Substitutions in a minibinder against a molybdenum cofactor synthesis domain-containing protein

The target was a molybdenum cofactor synthesis domain-containing protein from Halobacteria.

Target sequence: MDETDGDADGAANTDGDGDGDGDTASPLQAESEREPASSPTANPDSPLGFAVVTVATSRSLDSDAAGEAVETVLEDAGHELATREHVGSDHDRVQSIVLRIIERDDVDVVVTAGATSVEPDDVVIEAVEPLLDKELAAFQELFTMLAYEEVGTRVVASRTLAGVAEGKPVFCLPGNADAACLGTESIVLPEARHLVTIANGHEDGTEGDDGVRDESEES

Starting minibinder: RMSKYMRELYEVALELYREGKLSPKHAELFEEYGLDDPAKFRKFVNDGDIEDSLSLLAEAAKALRARR

The predicted pose of the binder on its target:
């Protein structure tokens, strides 16, 4: 667990007009105006806003078990679900919905579940990879090591993708609940805050230990 | 402001619109919302009708892939 608490400083991020003025349908909308979790003025321990996207194939007609499991894990950790989306496994639709989500000011992290293996209609990795500014290749390696302990060589078909797009970590997880939970609990949750912080050009409060790039860049 | 990939999609959609090759429904969106302005395009994608924005982005993505 990180011990230090270096705060973000840039204040310019707060004027994003994330107004979901959906108009008359929902009486609760009048109370949902809150400061984005990624705001420089937000408490560093404040909840992150997650987007969770289930990508359904004909094989997963029955359930959103992976997405529901991810959602539960995230909420139990104290984070918020900024949006919950379901989309069929179509390359263009997956790409478009993830791209729209990345543009939202109330989303800090994107998690997709499903359609990442090697079946012909598994398109998520190919659809999302072009959106990434930087790829986090170690995610796949760590996921494989952890999942191997559970399922052995079956993990060879368990493709994942992780990266950063527009300052936001993006994680594409397999479509079964056990694998999606493994990735979320063991990698996404422990690292999400740190990744959000450094991807936006801020220090996360770690300083001077093996301290490579210390705090001199924060003003 | 717009992500790198969103900007690529915008440029393709704008080109198709100017060449008269954008689907009629999406061309009407361009005219109705002034989408030849990048700021208005971003606002439409973020705040506009979700099905319209997704279908417009999908047409642009298909065209972008065809160029590669």
């Amino acid at each position: 667990m990180d011990e230090t608490d270096g705060d973000a400083d840039g204040a310019a991020n707060t004027d994003g007009d994330g107004d979901g003025d959906g108009d008359t349908a929902s009486p609760l909308q009048a109370e949902s105006e809150r400061e984005p979790a990624s705001s420089p003025t937000a408490n560093p321990d404040s909840p992150l806003g997650f987007a969770v996207v289930t990508v359904a194939t004909s094989r997963s007609l029955d359930s959103d078990a992976a997405g529901e499991a991810v959602e539960t894990v995230l909420e139990d950790a104290g984070h918020e679900l900024a949006t919950r989306e379901h989309v069929g496994s179509d390359h263009d639709r997956v790409q478009s919905i993830v791209l729209r989500i990345i543009e939202r000011d109330d989303v800090d992290v994107v998690v997709t579940a499903g359609a990442t293996s090697v079946e012909p209609d598994d398109v998520v990795i190919e659809a999302v990879e072009p959106l990434l500014d930087k790829e986090l290749a170690a995610f796949q390696e760590l996921f494989t090591m952890l999942a191997y302990e559970e399922v052995g060589t079956r993990v060879v078909a368990s493709r994942t993708l992780a990266g950063v797009a527009e300052g936001k970590p993006v994680f594409c997880l397999p479509g079964n609940a056990d694998a999606a939970c493994l990735g979320t609990e063991s990698i996404v949750l422990p690292e999400a805050r740190h990744l959000v912080t450094i991807a936006n050009g801020h220090e996360d409060g770690t300083e001077g230990d093996d301290g490579v790039r210390d705090e001199s860049e924060e003003s | 402001r717009m992500s790198k990939y969103m900007r690529e999609l915008y440029e393709v959609a704008l080109e198709l619109y100017r060449e008269g090759k954008l689907s009629p429904k999406h061309a009407e969106l361009f005219e109705e919302y002034g989408l030849d302005d990048p700021a208005k395009f971003r606002k439409f994608v973020n705040d506009g009708d979700i099905e319209d924005s997704l279908s417009l982005l999908a047409e642009a993505a298909k065209a972008l892939r065809a160029r590669r």

All structures and binding outcomes described here were predicted by a model, and none was measured in an experiment.

Round 1. K4R/N46R was predicted to be beneficial and became the baseline. The model had been unable to place the starting binder reliably, but now settled on an interface. R4, in the binder's first helix, formed a salt bridge with target D133, hydrogen-bonded to the backbone of target P130 and L132, and used its own backbone to bond with target E166. R46, in the third helix, lay against target E103 while its backbone bonded to target R100. Arginine can donate hydrogen bonds across a broader head than lysine, which may suit position 4, although neither substitution was tested alone.

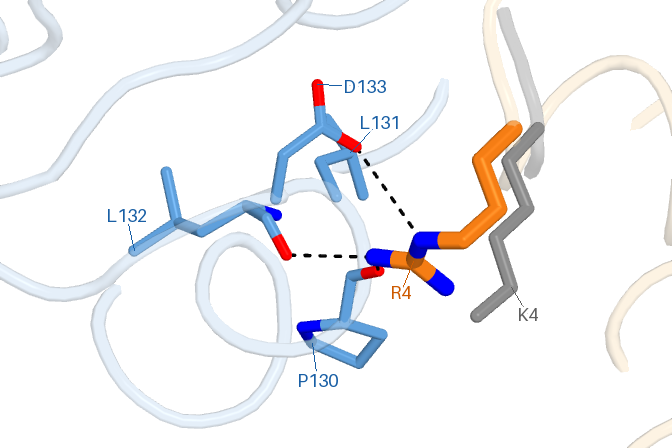
K4R beside target P130, L131, L132 and D133, with the old side chain in gray, the new one in orange and the target's residues in blue. In every panel, a dashed line is a polar contact in that particular model; only those that persist from model to model count as bonds in the text.

Round 2. R4K/Y5F/I50N was expected to hurt and was dropped. In the baseline, binder Y5 rested against target Q95, P130 and L131 and hydrogen-bonded to Q95, while I50, in the fourth helix, leaned on target R100. The variant had no dependable placement. Giving up the R4 network and the neighboring tyrosine hydroxyl was a plausible cause, but I50N may also have contributed.

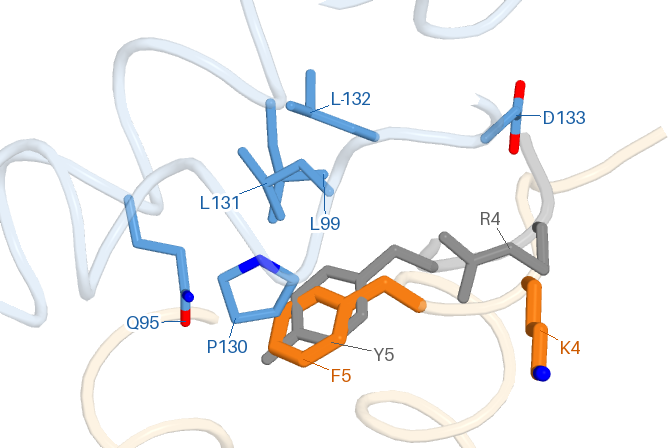
Y5F and R4K with target Q95, L99, P130, L131, L132 and D133.

Round 3. With A61Q, the modelled interface improved, and the substitution was kept. Alanine, on the binder's fourth helix, had only grazed target D92 and Q95. Glutamine reached across to sit against D92 and hydrogen-bond with target Q95 and S96, suggesting that a longer, neutral polar side chain suited this polar stretch of target helix. Elsewhere, binder R42 gained a salt bridge with target D105 and a bond to the backbone of target E103, while binder R65 lost its bond to target H91.

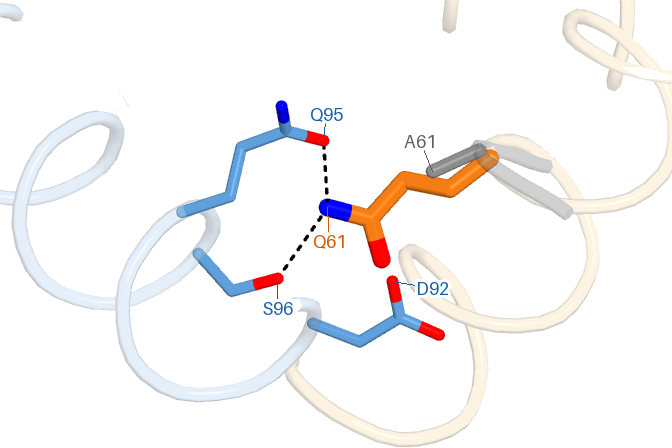
A61Q with target D92, Q95 and S96.

Round 4. M6L/I50E/A58E made the design more likely to bind, by the model, and all three were carried forward. In the first helix, L6 covered target L99 and E103 as methionine had. In the fourth, E50 stayed against target R100, and E58 went well beyond the alanine's reach to contact target D92 and form a salt bridge with target R93. Binder L54 also came to rest on R93. These gains may have outweighed the cost of putting E50 near acidic target E85 and E58 near target D90, along with the loss of hydrogen bonds from binder Y5 and R46.

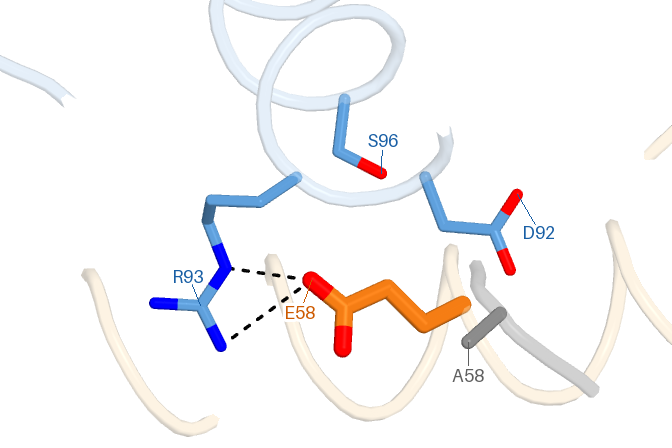
A58E with target D92, R93 and S96.

Round 5. R1G/K62R was predicted to be neutral, so the baseline stood. Position 1, in the binder's opening loop, only brushed target E103 as either arginine or glycine. In the fourth helix, R62 gave up the salt bridge that lysine had made with target D92, which suggested that this particular pairing was dispensable.

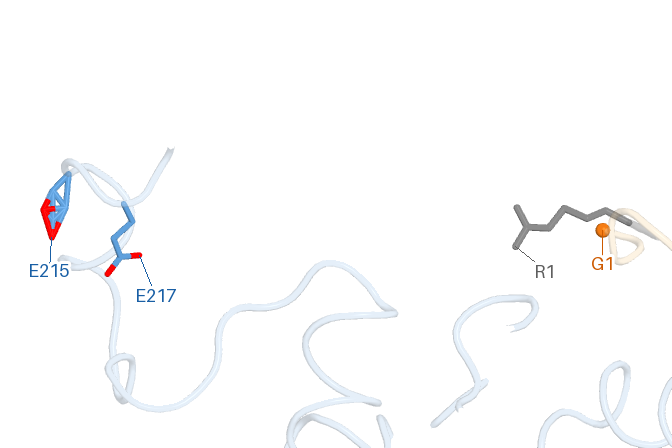
R1G with target E215 and E217.

Round 6. E28A/L57Q/K62R/L64Y was expected to help and became the baseline. In the fourth helix, Q57 retained the leucine's contact with target S96 and added a hydrogen bond to its backbone, something a hydrocarbon side chain cannot do. R62 again lost the salt bridge with target D92, and positions 28 and 64, in the second and fourth helices, had no lasting target contact before or after. Binder Y5 recovered its bond to target Q95, while binder Q61 lost its bonds to Q95 and the backbone of D92. Q57 offered the most direct explanation, but its effect was not isolated.

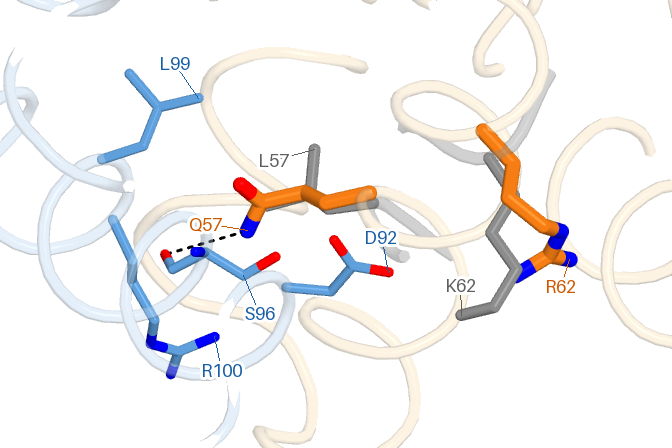
L57Q and K62R with target D92, S96, L99 and R100.

Round 7. Y5E/L6Y/L54F was predicted to be strongly deleterious and was discarded. Binder Y5 had nestled among target Q95, L99, P130 and L131, with L6 beside it on target L99 and E103. L54, in the fourth helix, had fitted against target R93, S96 and I97. The model could no longer position the binder with confidence, perhaps because a charge now faced a largely hydrophobic patch and bulky rings occupied sites that had accommodated leucine.

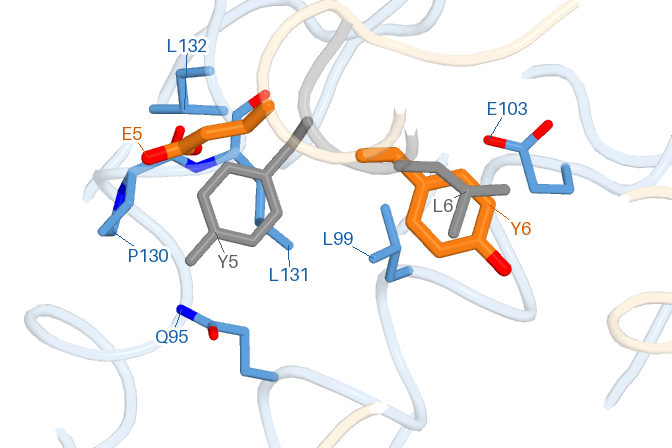
Y5E and L6Y, with the variant laid onto the earlier design's pose, near target Q95, L99, E103, P130, L131 and L132.

Round 8. S53A left the modelled interface about as good as before and was not adopted. Removing the hydroxyl from this fourth-helix position cost a hydrogen bond to target R100. Meanwhile, binder E58 gained a bond to target S96, and binder Q61 shifted its bonding to the backbone of target D92 and S96. Either the serine's bond contributed little or these adjustments made up for it.

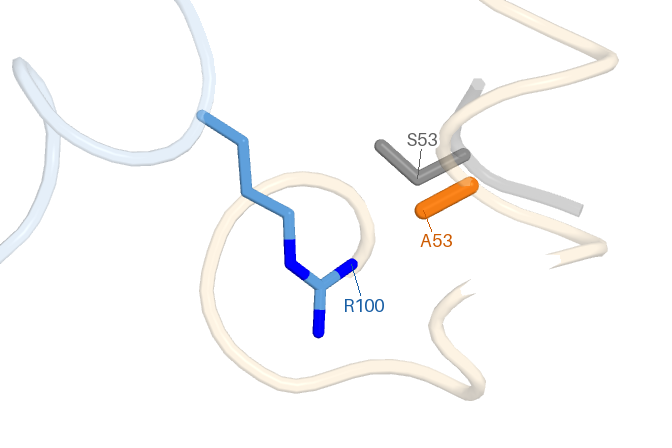
S53A with target R100.

Round 9. R1Y/M2L/R42S made the design less likely to bind, by the model, and was set aside. Binder R1 had formed a salt bridge with target D105, and R42, in the third helix, had paired with target E103 and D105 and bonded to the E103 backbone. Of the new residues, S42 managed a hydrogen bond to E103, while Y1 and L2 merely skimmed it. Methionine at position 2 had been marginal too, so the loss of positive charge facing this acidic patch seemed the likelier cause.

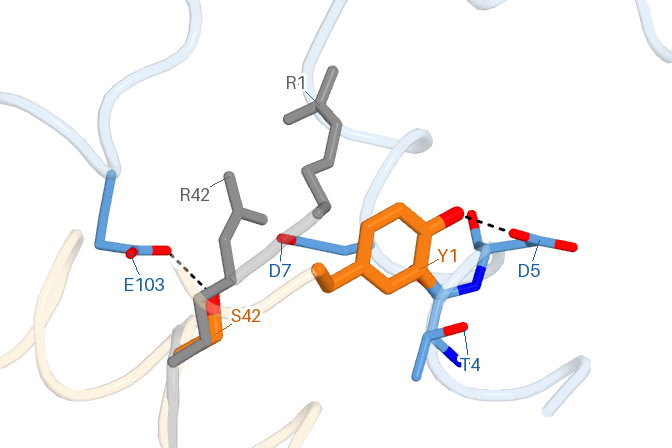
R1Y and R42S, with the old binder laid onto the new pose, near target T4, D5, D7 and E103.

Round 10. R1V/R42N/Q57H was expected to hurt badly, and the baseline was retained. No reliable arrangement of the complex emerged. The same arginines facing target E103 and D105 were removed, this time along with the glutamine that bonded to the backbone of target S96. A rigid histidine ring may have been a poor stand-in for that flexible amide, though the different replacements at binder positions 1 and 42 could also explain the steeper decline.

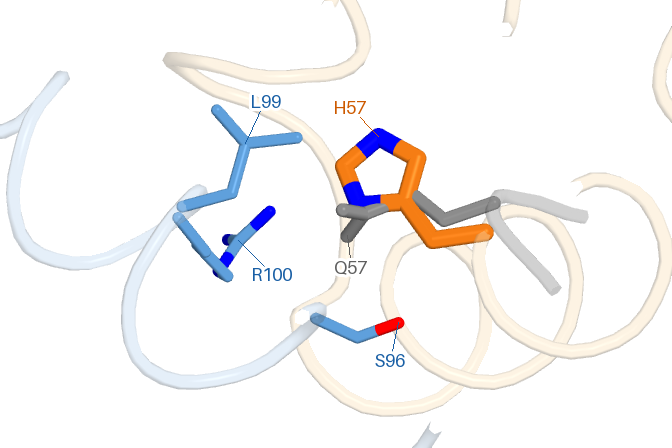
Q57H with target S96, L99 and R100.

Round 11. With R65Y, the modelled interface deteriorated sharply, so arginine stayed. R65, late in the fourth helix, had formed a salt bridge with target D92. Tyrosine instead lay against target H91 and hydrogen-bonded to target Q95, and binder Q57 lost its bond to the backbone of target S96. New hydrogen bonds from binder R4 and Q61 did not compensate. A positive partner for D92 apparently mattered here, possibly more so because binder position 62 no longer supplied one.

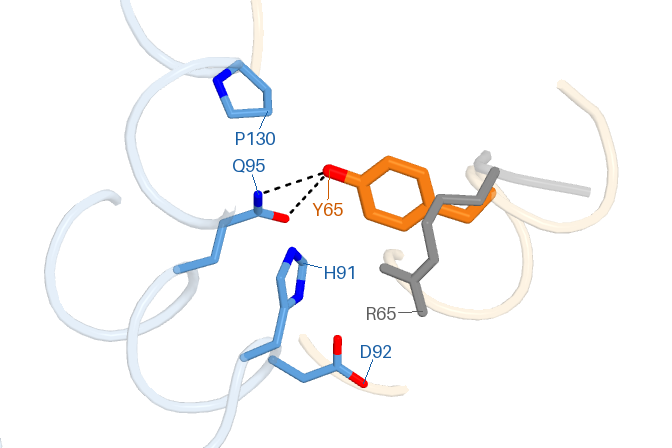
R65Y with target H91, D92, Q95 and P130.

Round 12. E58D was predicted to be highly deleterious and was rejected. Aspartate, one methylene shorter, preserved this fourth-helix position's contact with target D92 and its salt bridge with target R93, and even added a hydrogen bond to target S96. It no longer lay along R93, however, and binder Q57 again lost its bond to the S96 backbone. Glutamate's reach may have mattered, but these modest changes did not fully explain so large an effect.

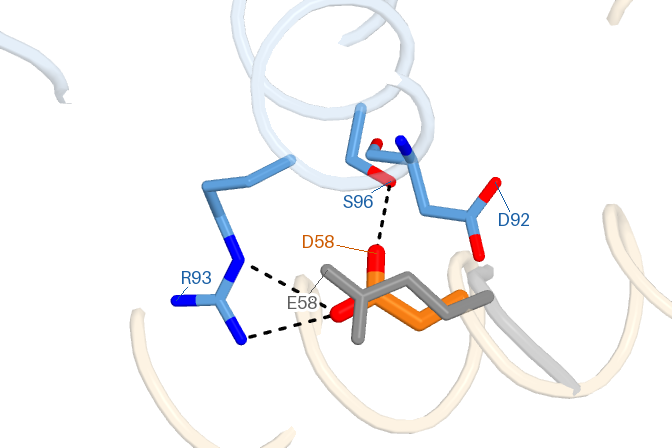
E58D with target D92, R93 and S96.

Round 13. S3E/R46L/Q61R made the design far less likely to bind, by the model, and was not kept. S3, in the opening loop, had hydrogen-bonded to target E103 through side chain and backbone. Binder R46 had rested on target E103 and R104, and binder Q61 had bonded to target S96. The variant's placement was too uncertain to read contacts from. Repulsion between the new glutamate and E103 was one candidate cause, as were a leucine facing charged residues and an oversized arginine at position 61.

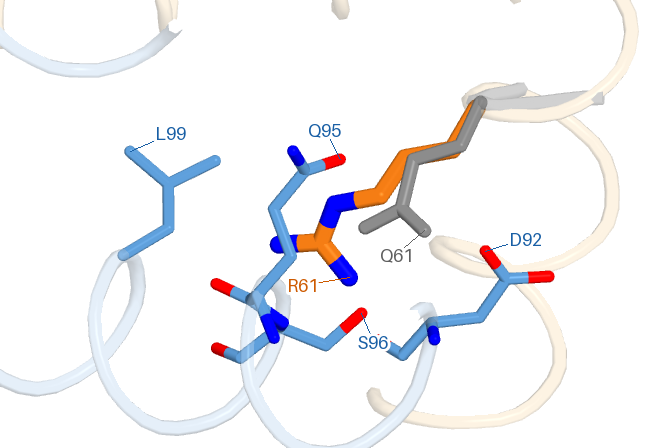
Q61R, with the variant laid onto the earlier design's pose, near target D92, Q95, S96 and L99.

Round 14. Y5F/L6F was expected to hurt severely, and the first helix was left as it had been. F5 still touched target Q95, L99 and L131, but lost the tyrosine's hydrogen bond to Q95 and its contact with target P130. F6 met target L99 and E103, as leucine had. Farther away, binder Q57 lost its bond to the backbone of target S96. Because the design had improved in round 4 despite losing the Y5 hydrogen bond, a poorer fit at position 5 or extra bulk at position 6 may have counted for more than that bond.

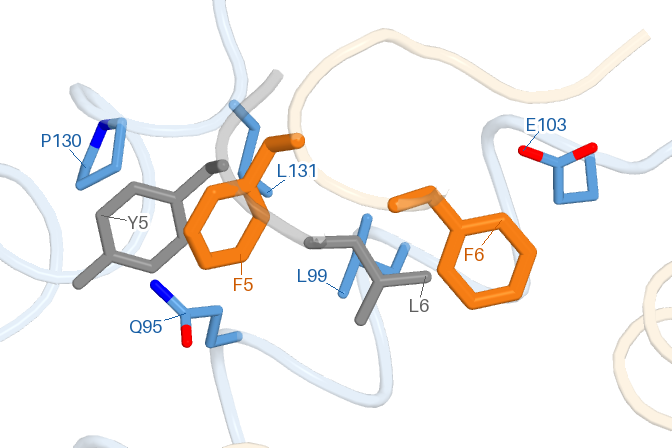
Y5F and L6F with target Q95, L99, E103, P130 and L131.

Round 15. With Y5L/L6F/L9V/D49P, the modelled interface deteriorated greatly, and the baseline held. Binder L5 reached target P130 and L131 but no longer spanned to Q95 and L99. In the same helix, F6 kept the leucine's partners and V9 lost a faint contact with target L99. Binder loop position 49 remained at the fringe of target R100. Binder R4 and R42 also lost their hydrogen bonds to the target backbone, hinting that the combined changes disturbed how the binder was seated.

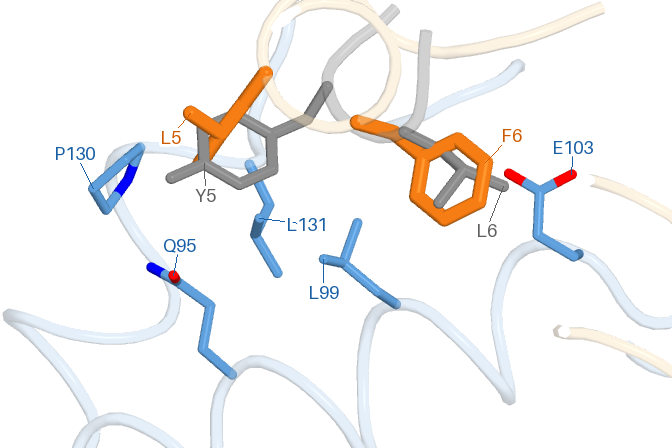
Y5L and L6F with target Q95, L99, E103, P130 and L131.

Round 16. R68Q was predicted to be beneficial and entered the baseline. It removed a positive charge from the binder's C-terminal loop, where neither arginine nor glutamine made sustained contact with the target. The contacts did not explain the gain.

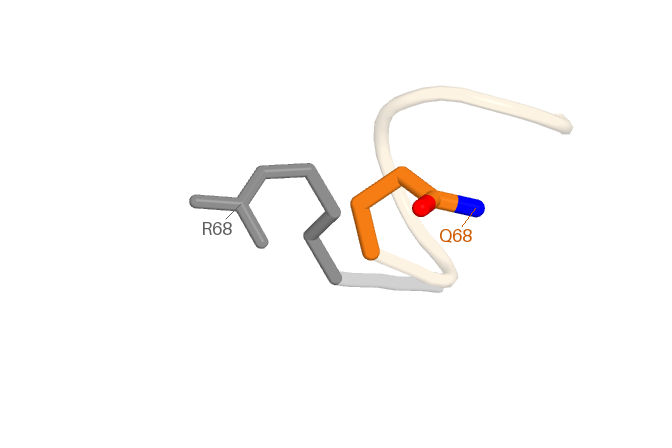
R68Q, with no target residue close enough to be drawn.

Round 17. Y5N/D49K/L54G/E58V was expected to hurt greatly and was discarded. Binder N5 touched target L131 and bonded to its backbone, but gave up the rest of the patch that tyrosine had covered. In the fourth helix, G54 had no side chain to fill the space by target R93, S96 and I97, and V58 stayed against target D92 and R93 without a salt bridge. Binder K49 made no lasting contact, and nearby V45 and G48 lost their backbone bonds to target R100. New polar contacts, including a salt bridge from binder E50 to R100, apparently could not offset such widespread losses.

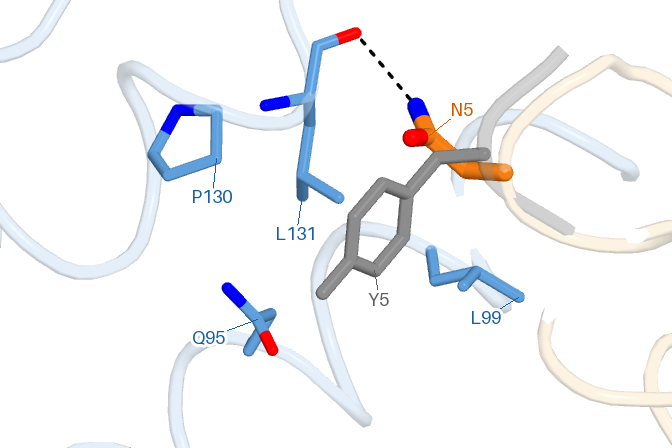
Y5N with target Q95, L99, P130 and L131.

The best design overall came from round 16 and carried K4R/M6L/E28A/N46R/I50E/L57Q/A58E/A61Q/K62R/L64Y/R68Q. Its interface was predicted with confidence, and by the model it was far more likely to bind than the starting design.

Final minibinder: RMSRYLRELYEVALELYREGKLSPKHAALFEEYGLDDPAKFRKFVRDGDEEDSLSLQEEAQRAYRARQ

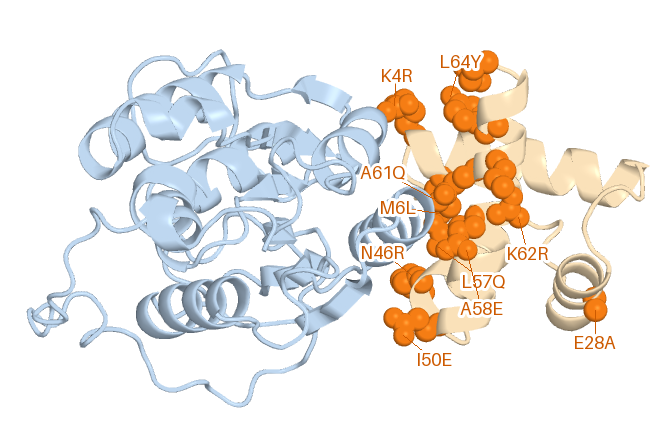
The whole final complex, with the target in pale blue, the binder in pale orange and the side chains that differ from the start as orange spheres.

The predictions favored a binder that covered the target's hydrophobic patch at L99, P130 and L131 and matched the charges around it. At the start of the binder, that meant serine at position 3 to bond with target E103, arginine at 4 for target D133 and the nearby backbone, tyrosine at 5 to span the patch, and leucine at 6. In the third helix, they favored arginines at 42 and 46, facing target E103 to D105, with the backbone of binder V45 and G48 holding target R100. Most of these preferences were inferred from substitutions made in groups.

Along the fourth helix, the predictions favored leucine at 54 against target R93, S96 and I97, glutamines at 57 and 61 around target S96, glutamate at 58 for target R93, and arginine at 65 for target D92. Single substitutions supported the choices at 58, 61 and 65, as well as glutamine at 68, while position 53 tolerated alanine. The changes to avoid, by the model, were shortening the acid at 58, trading the charge at 65 for tyrosine, and combinations that replaced Y5, put aromatic rings at 6 or 54, or stripped the arginines facing the target's acidic residues.